Substitutions in a minibinder against a Sphingomonas RelE/ParE family toxin

A tryptophan on a beta strand marked the binding site on the target, a RelE/ParE family toxin from a type II toxin-antitoxin system of Sphingomonas. The binder was an 84-residue helical miniprotein. All structures and effects on binding described here were computed, and none was measured.

Target sequence: MIRLIWSTQAQQELLDIAEHYDGIDPDLANVIVDRVEASVSPLVEFPRLGAIIDRNGARKWRVPRTPFILLYDVTAERIEILSVSHARSDWAEP

Starting binder: DVVLSPKEEREFLQLMKDNGFDLANSGEALRMVKAFEPADFLEEKDKRTVKEVADILEKEGKKMSEKEIIKVMKRFYKVFARFR

In silico complex, binder last:
Amino acid sequence: MIRLIWSTQAQQELLDIAEHYDGIDPDLANVIVDRVEASVSPLVEFPRLGAIIDRNGARKWRVPRTPFILLYDVTAERIEILSVSHARSDWAEP
Amino acid sequence: DVVLSPKEEREFLQLMKDNGFDLANSGEALRMVKAFEPADFLEEKDKRTVKEVADILEKEGKKMSEKEIIKVMKRFYKVFARFR
């Protein structure tokens, strides 16, 4: 069975997200974190479901009902969640 | 009756190939659909679609042709395409 791990960066980003929402509504913070963590479960069985986003083979996985996107990598030994970022990172500016 | 655009059709077929799916095997199709079934993170309409597709494959999948399995899996594709 392939292992799924969260990189140090992704763990810190998830903590930052939790802290941000906790300052607004702690129950929402729990819901958001739970959704992000739960969304990866299909990847354990089917690692290549995410869209390839670059020539290094990193993949994108959108988290439903949140504004967050996971970037992850697949090797023979593991799935590694590389980052958790807001989908609205500034892509609209020239 | 789900209609995929030409681009969606190519992505669906490529995704199946990339993951090594034998679309003539309803058991593999069911296994993929079931990976999404315990998913509180899905919207309610997507949960219903997942359950409906799983039920069809479970009850009738062994009798279905490859074309019939593909048709049902296109409904499911609309659910996980949101993650891409």
């Amino acid at each position: 069975m392939i292992r799924l791990i969260w990189s140090t960066q992704a763990q810190q980003e998830l903590l930052d997200i939790a802290e941000h929402y906790d300052g607004i509504d702690p129950d929402l913070a729990n819901v958001i974190v739970d959704r992000v963590e739960a969304s990866v479960s299909p990847l354990v069985e089917f690692p290549r479901l995410g869209a390839i986003i670059d020539r290094n083979g990193a993949r994108k996985w959108r988290v439903p009902r949140t504004p967050f996107i996971l970037l992850y990598d697949v090797t023979a030994e593991r799935i590694e969640i590389l980052s958790v970022s807001h989908a609205r990172s500034d892509w609209a500016e020239p | 009756d789900v209609v995929l655009s030409p681009k969606e059709e190519r992505e669906f077929l490529q995704l199946m190939k990339d993951n090594g799916f034998d679309l003539a095997n309803s058991g593999e199709a069911l296994r993929m659909v079931k990976a999404f079934e315990p998913a509180d993170f899905l919207e309610e309409k997507d949960k219903r679609t997942v359950k409906e597709v799983a039920d069809i494959l479970e009850k009738e999948g062994k009798k279905m042709s490859e074309k019939e399995i593909i048709k049902v899996m296109k409904r499911f594709y609309k659910v996980f395409a949101r993650f891409r």

That tryptophan, target W61, lay against binder F36 and F83 in the starting model. Binder F21, R31, M32 and A35 gathered around F46 in a target loop, while the binder loop carrying F41 reached a target helix at A38, S39 and P42. Each variant was compared with the reference, meaning the best design up to that point.

F83W enlarged a ring in binder helix 4 that rested on target W61 and P64, at a position sharing a backbone hydrogen bond with target R62. Predicted binding was essentially unchanged. Tryptophan kept these contacts and also leaned on R62, while target R48 traded its contact with binder N19 for a hydrogen bond to the binder D18 backbone.

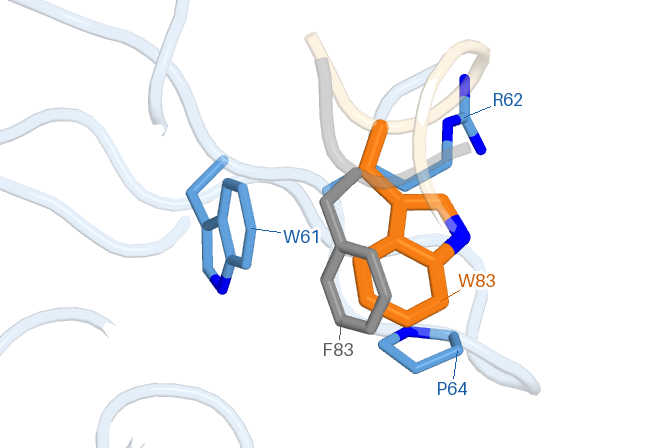
F83W beside target W61, R62 and P64, with the old side chain gray, the new one orange and target residues blue. In every panel, a dashed line is a polar contact in that particular model; the text goes by what most predictions agree on, which may be fewer bonds.

In binder helix 1, L15F replaced a leucine that lay against target L49. The calculation had no clear preference. The phenylalanine only grazed L49, so its extra hydrophobic surface apparently went unused.

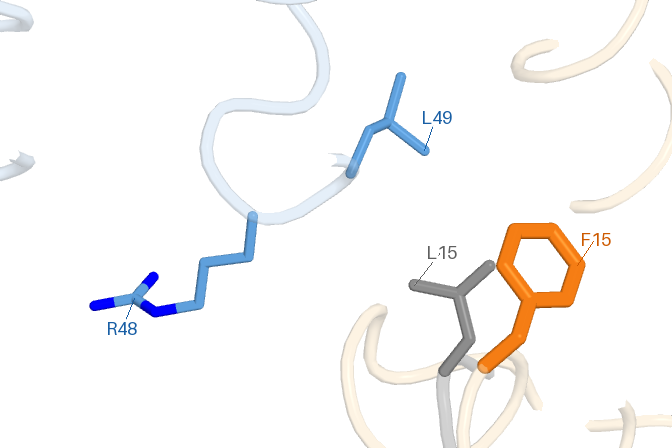
L15F with target R48 and L49.

F83I put a branched aliphatic side chain in place of the ring touching target W61 and P64. Predicted affinity stayed about level. Isoleucine preserved both contacts and the backbone bond to target R62, suggesting that aromaticity was dispensable here.

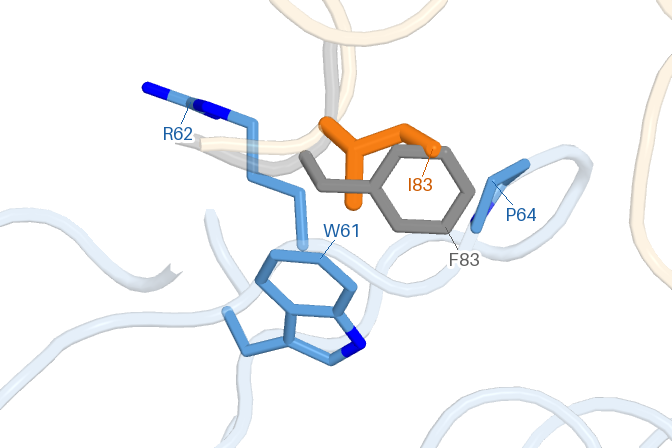
F83I with target W61, R62 and P64.

D40Y changed a binder loop aspartate whose backbone was hydrogen-bonded to target R65. The variant was strongly disfavored by the calculation and could not be placed reliably on the target. Aspartate often stabilizes turns, so the loop may have depended on it for its shape.

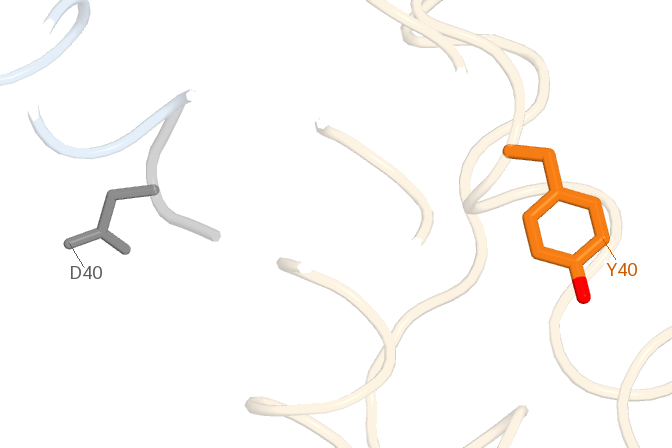
D40Y, with the variant laid onto the earlier design's pose.

A39L lengthened the neighboring binder alanine, which had no consistent contact with the target. Predicted binding was greatly improved, and this variant became the reference. Leucine reached target P42, while binder F41 moved off P42 to touch target R35 and took over from binder D40 the backbone hydrogen bond to target R65. Binder R31 also gained a salt bridge with target E45. Covering the nonpolar proline probably helped seat the whole loop.

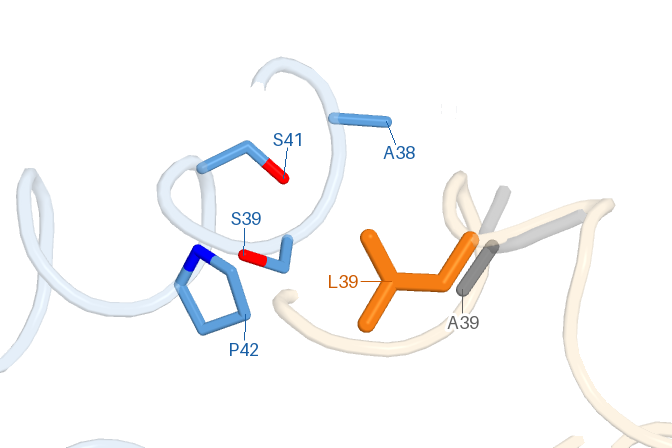
A39L with target A38, S39, S41 and P42.

R82W replaced an arginine in binder helix 4 that leaned on target P64. The result was a poorer predicted binder. The new residue made a backbone hydrogen bond to target R62 but gave up P64, perhaps because a rigid indole could not follow the path of the flexible arginine.

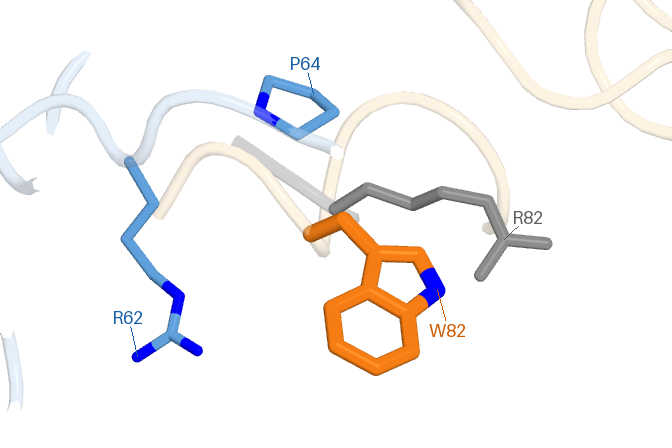
R82W with target R62 and P64.

F21V shrank a binder loop residue in contact with target F46. Predicted affinity was higher, and the substitution joined A39L in the reference. Valine still touched F46, and binder N19 now did too. The smaller side chain may have let its neighbors settle around the target ring.

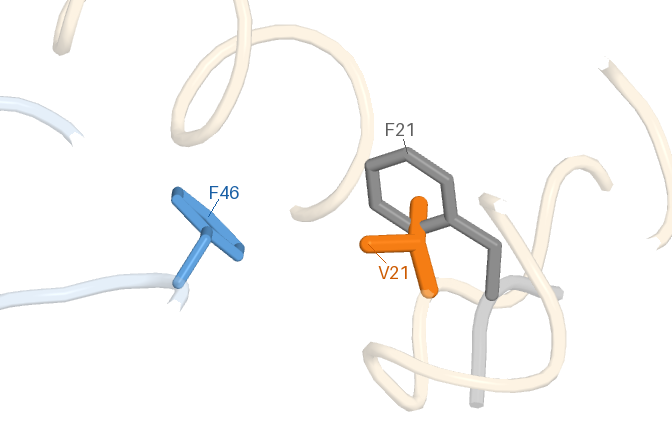
F21V with target F46.

In binder helix 2, R31K altered the arginine that lay against target F46 and paired with target E45. The score barely distinguished it from the reference. Lysine retained F46 but lost the salt bridge, which suggested that this ion pair contributed little.

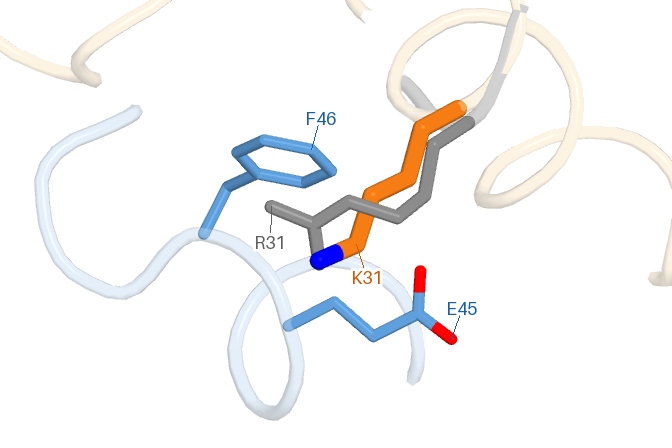
R31K with target E45 and F46.

D18Y exchanged a binder helix 1 aspartate that only brushed target R48. Predicted binding was about the same. Tyrosine made equally marginal contact, as might be expected at the rim of an interface.

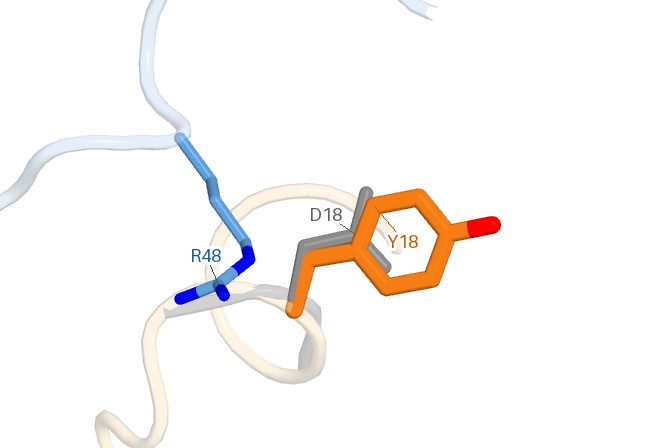
D18Y with target R48.

L42R introduced a positive charge where a binder loop leucine rested on target P64. Predicted binding was sharply reduced, and no dependable pose emerged. Losing a hydrophobic partner for the proline was a plausible cause.

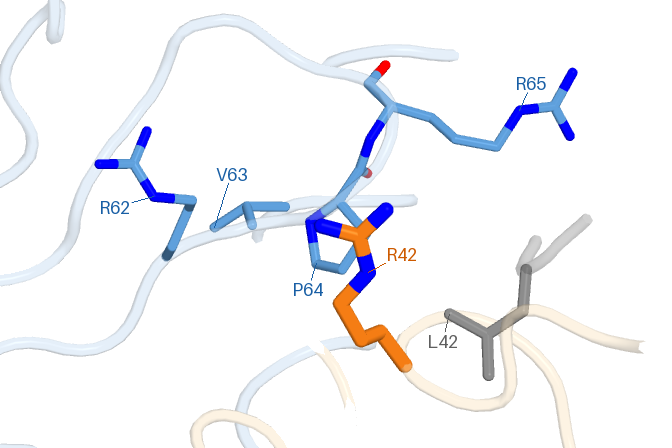
L42R laid onto the earlier design's pose, with target R62, V63, P64 and R65.

L15Y returned to the binder leucine next to target L49. The variant was neither favored nor disfavored by the calculation. Tyrosine maintained the contact, but like phenylalanine it seemed to offer nothing beyond what leucine supplied.

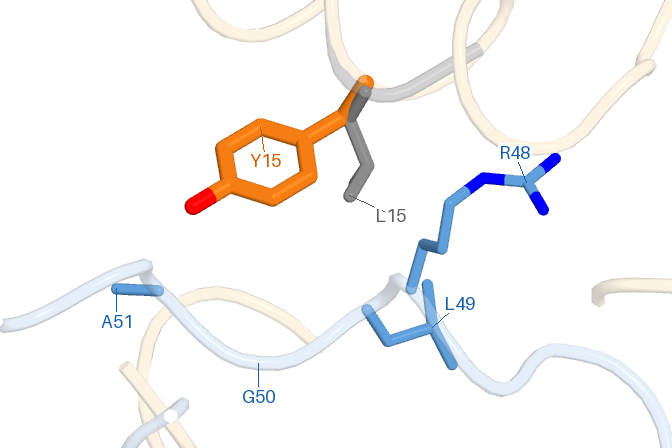
L15Y with target R48, L49, G50 and A51.

E43D shortened a binder loop glutamate lying along target R65. Predicted affinity hardly moved. Aspartate kept the negative charge but scarcely reached the arginine, so close packing there appeared unimportant.

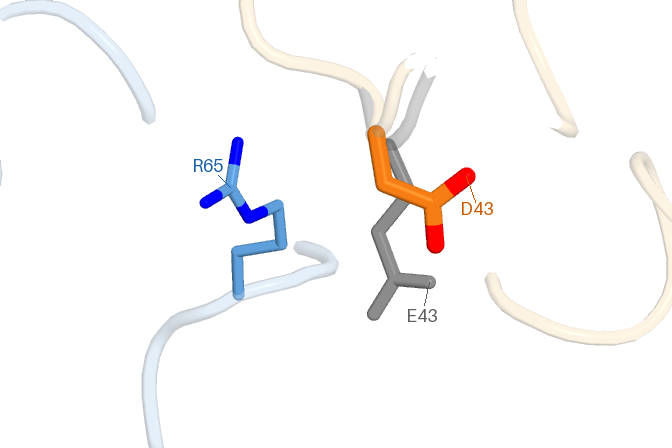
E43D with target R65.

F41D removed the binder ring that spanned target R35, A38, S39 and P64. This variant was far inferior by the score. Aspartate held only the R35 contact, and the backbone bond to target R65 disappeared. A small charged group presumably could not cover the surface that phenylalanine had bridged between the target's helix and loop.

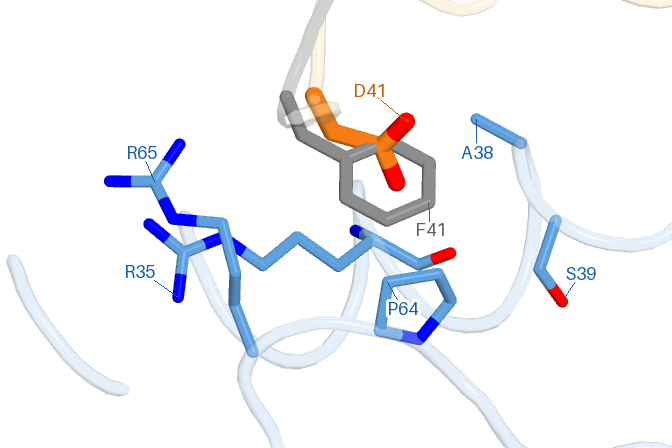
F41D with target R35, A38, S39, P64 and R65.

L42D swapped the binder leucine on target P64 for an acidic residue. Predicted affinity was much lower, and the model found no reliable placement. Since both charges fared badly here, loss of nonpolar packing was a likelier explanation than the sign of the charge.

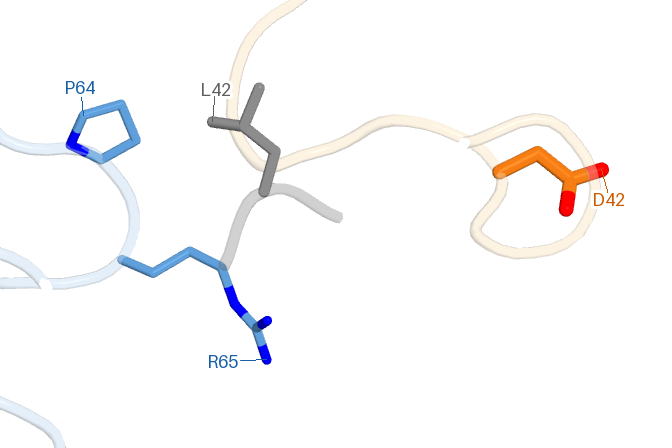
L42D laid onto the earlier design's pose, with target P64 and R65.

D22S neutralized a binder loop residue that had no lasting contact with the target. Predicted binding was effectively unchanged. Serine also stayed clear of the target, and binder R31 lost its packing against target E45 at no evident cost.

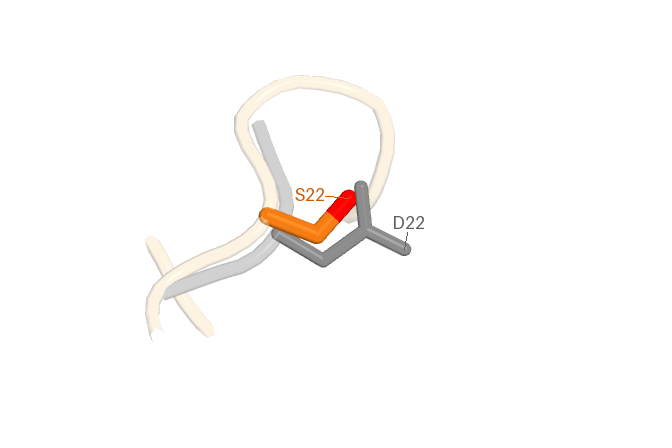
The D22S substitution in close-up.

F80V trimmed a phenylalanine in binder helix 4 that pressed against target L49 and W61. The calculation favored it, and it was carried into the reference. Valine only skimmed L49, while the backbone of binder R84 switched its hydrogen bond from target R62 to K60. The contacts did not readily explain the gain, though less bulk may have let the binder's C terminus sit more comfortably.

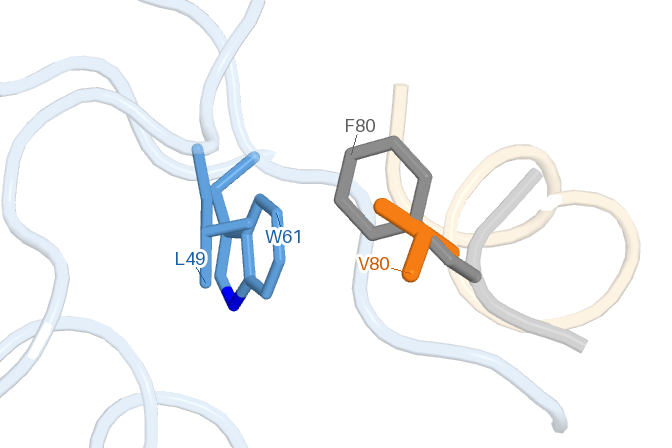
F80V with target L49 and W61.

A35S added a hydroxyl to the binder helix 2 alanine tucked against target P42 and F46. The variant was a comparable predicted binder. Serine kept both contacts, probably because it was small enough to fit the same space.

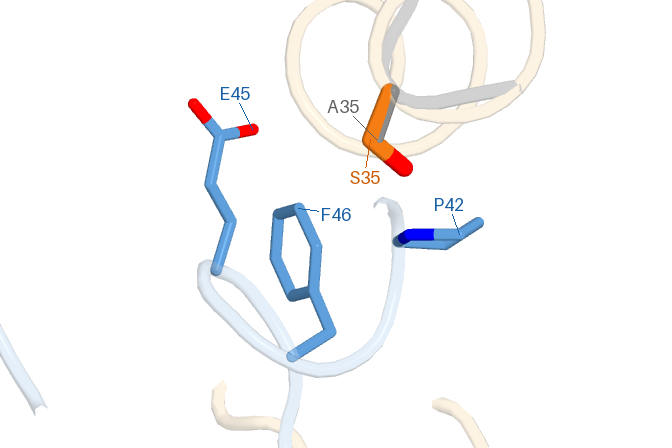
A35S with target P42, E45 and F46.

A35V gave that same alanine, facing target P42 and F46, two extra methyl groups. Predicted binding was greatly reduced. The binder shifted its pose, leaving valine without a stable target contact. Taken with the serine result, this pointed to a space too tight for a branched side chain.

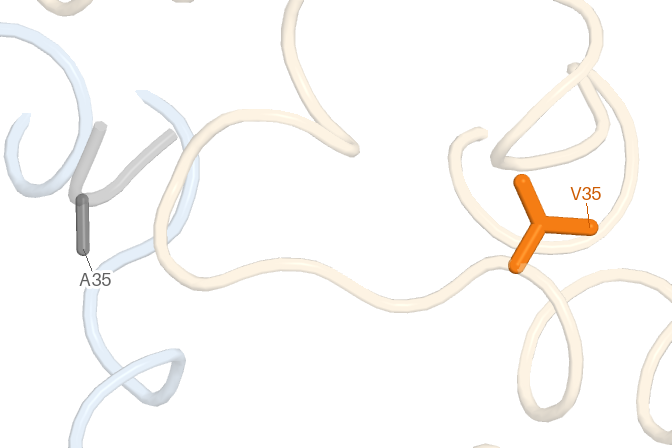
A35V, with the old binder laid onto the new pose.

The best design overall was A39L+F21V+F80V, a far better predicted binder than the start, with a confidently modelled interface.

Final binder: DVVLSPKEEREFLQLMKDNGVDLANSGEALRMVKAFEPLDFLEEKDKRTVKEVADILEKEGKKMSEKEIIKVMKRFYKVVARFR

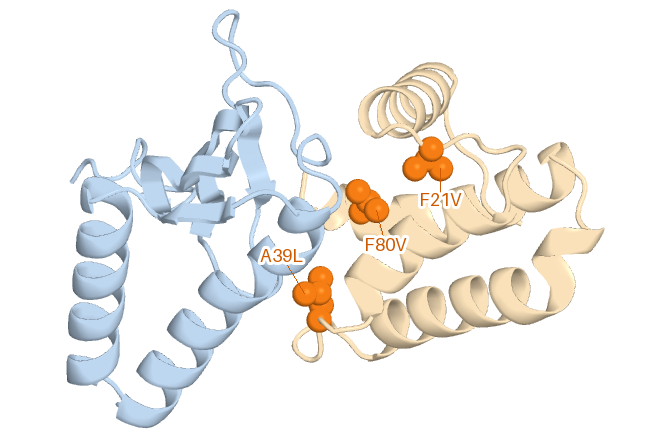
The final complex, with the target pale blue, the binder pale orange and side chains that differ from the start as orange spheres.

The predictions favored a binder that covered the target's nonpolar P42, F46, L49, W61 and P64 with hydrophobic side chains of suitable size. The binder loop mattered greatly, with leucine at 39 on target P42, phenylalanine at 41 between the target helix and P64, and leucine at 42 on P64. Binder position 35 called for a small residue, alanine or serine, and valine was preferred to phenylalanine at 21 and 80. Position 83 accepted aromatic or aliphatic bulk against target W61 while keeping its backbone bond to target R62. Binder M32 and F36 also lay on the nonpolar surface, but were never varied.

The calculation was largely indifferent to the substitutions tried at binder positions 15, 18, 22, 31 and 43. It argued against tryptophan at 82, and much more strongly against aspartate at 41, either charge at 42, tyrosine at 40 and valine at 35.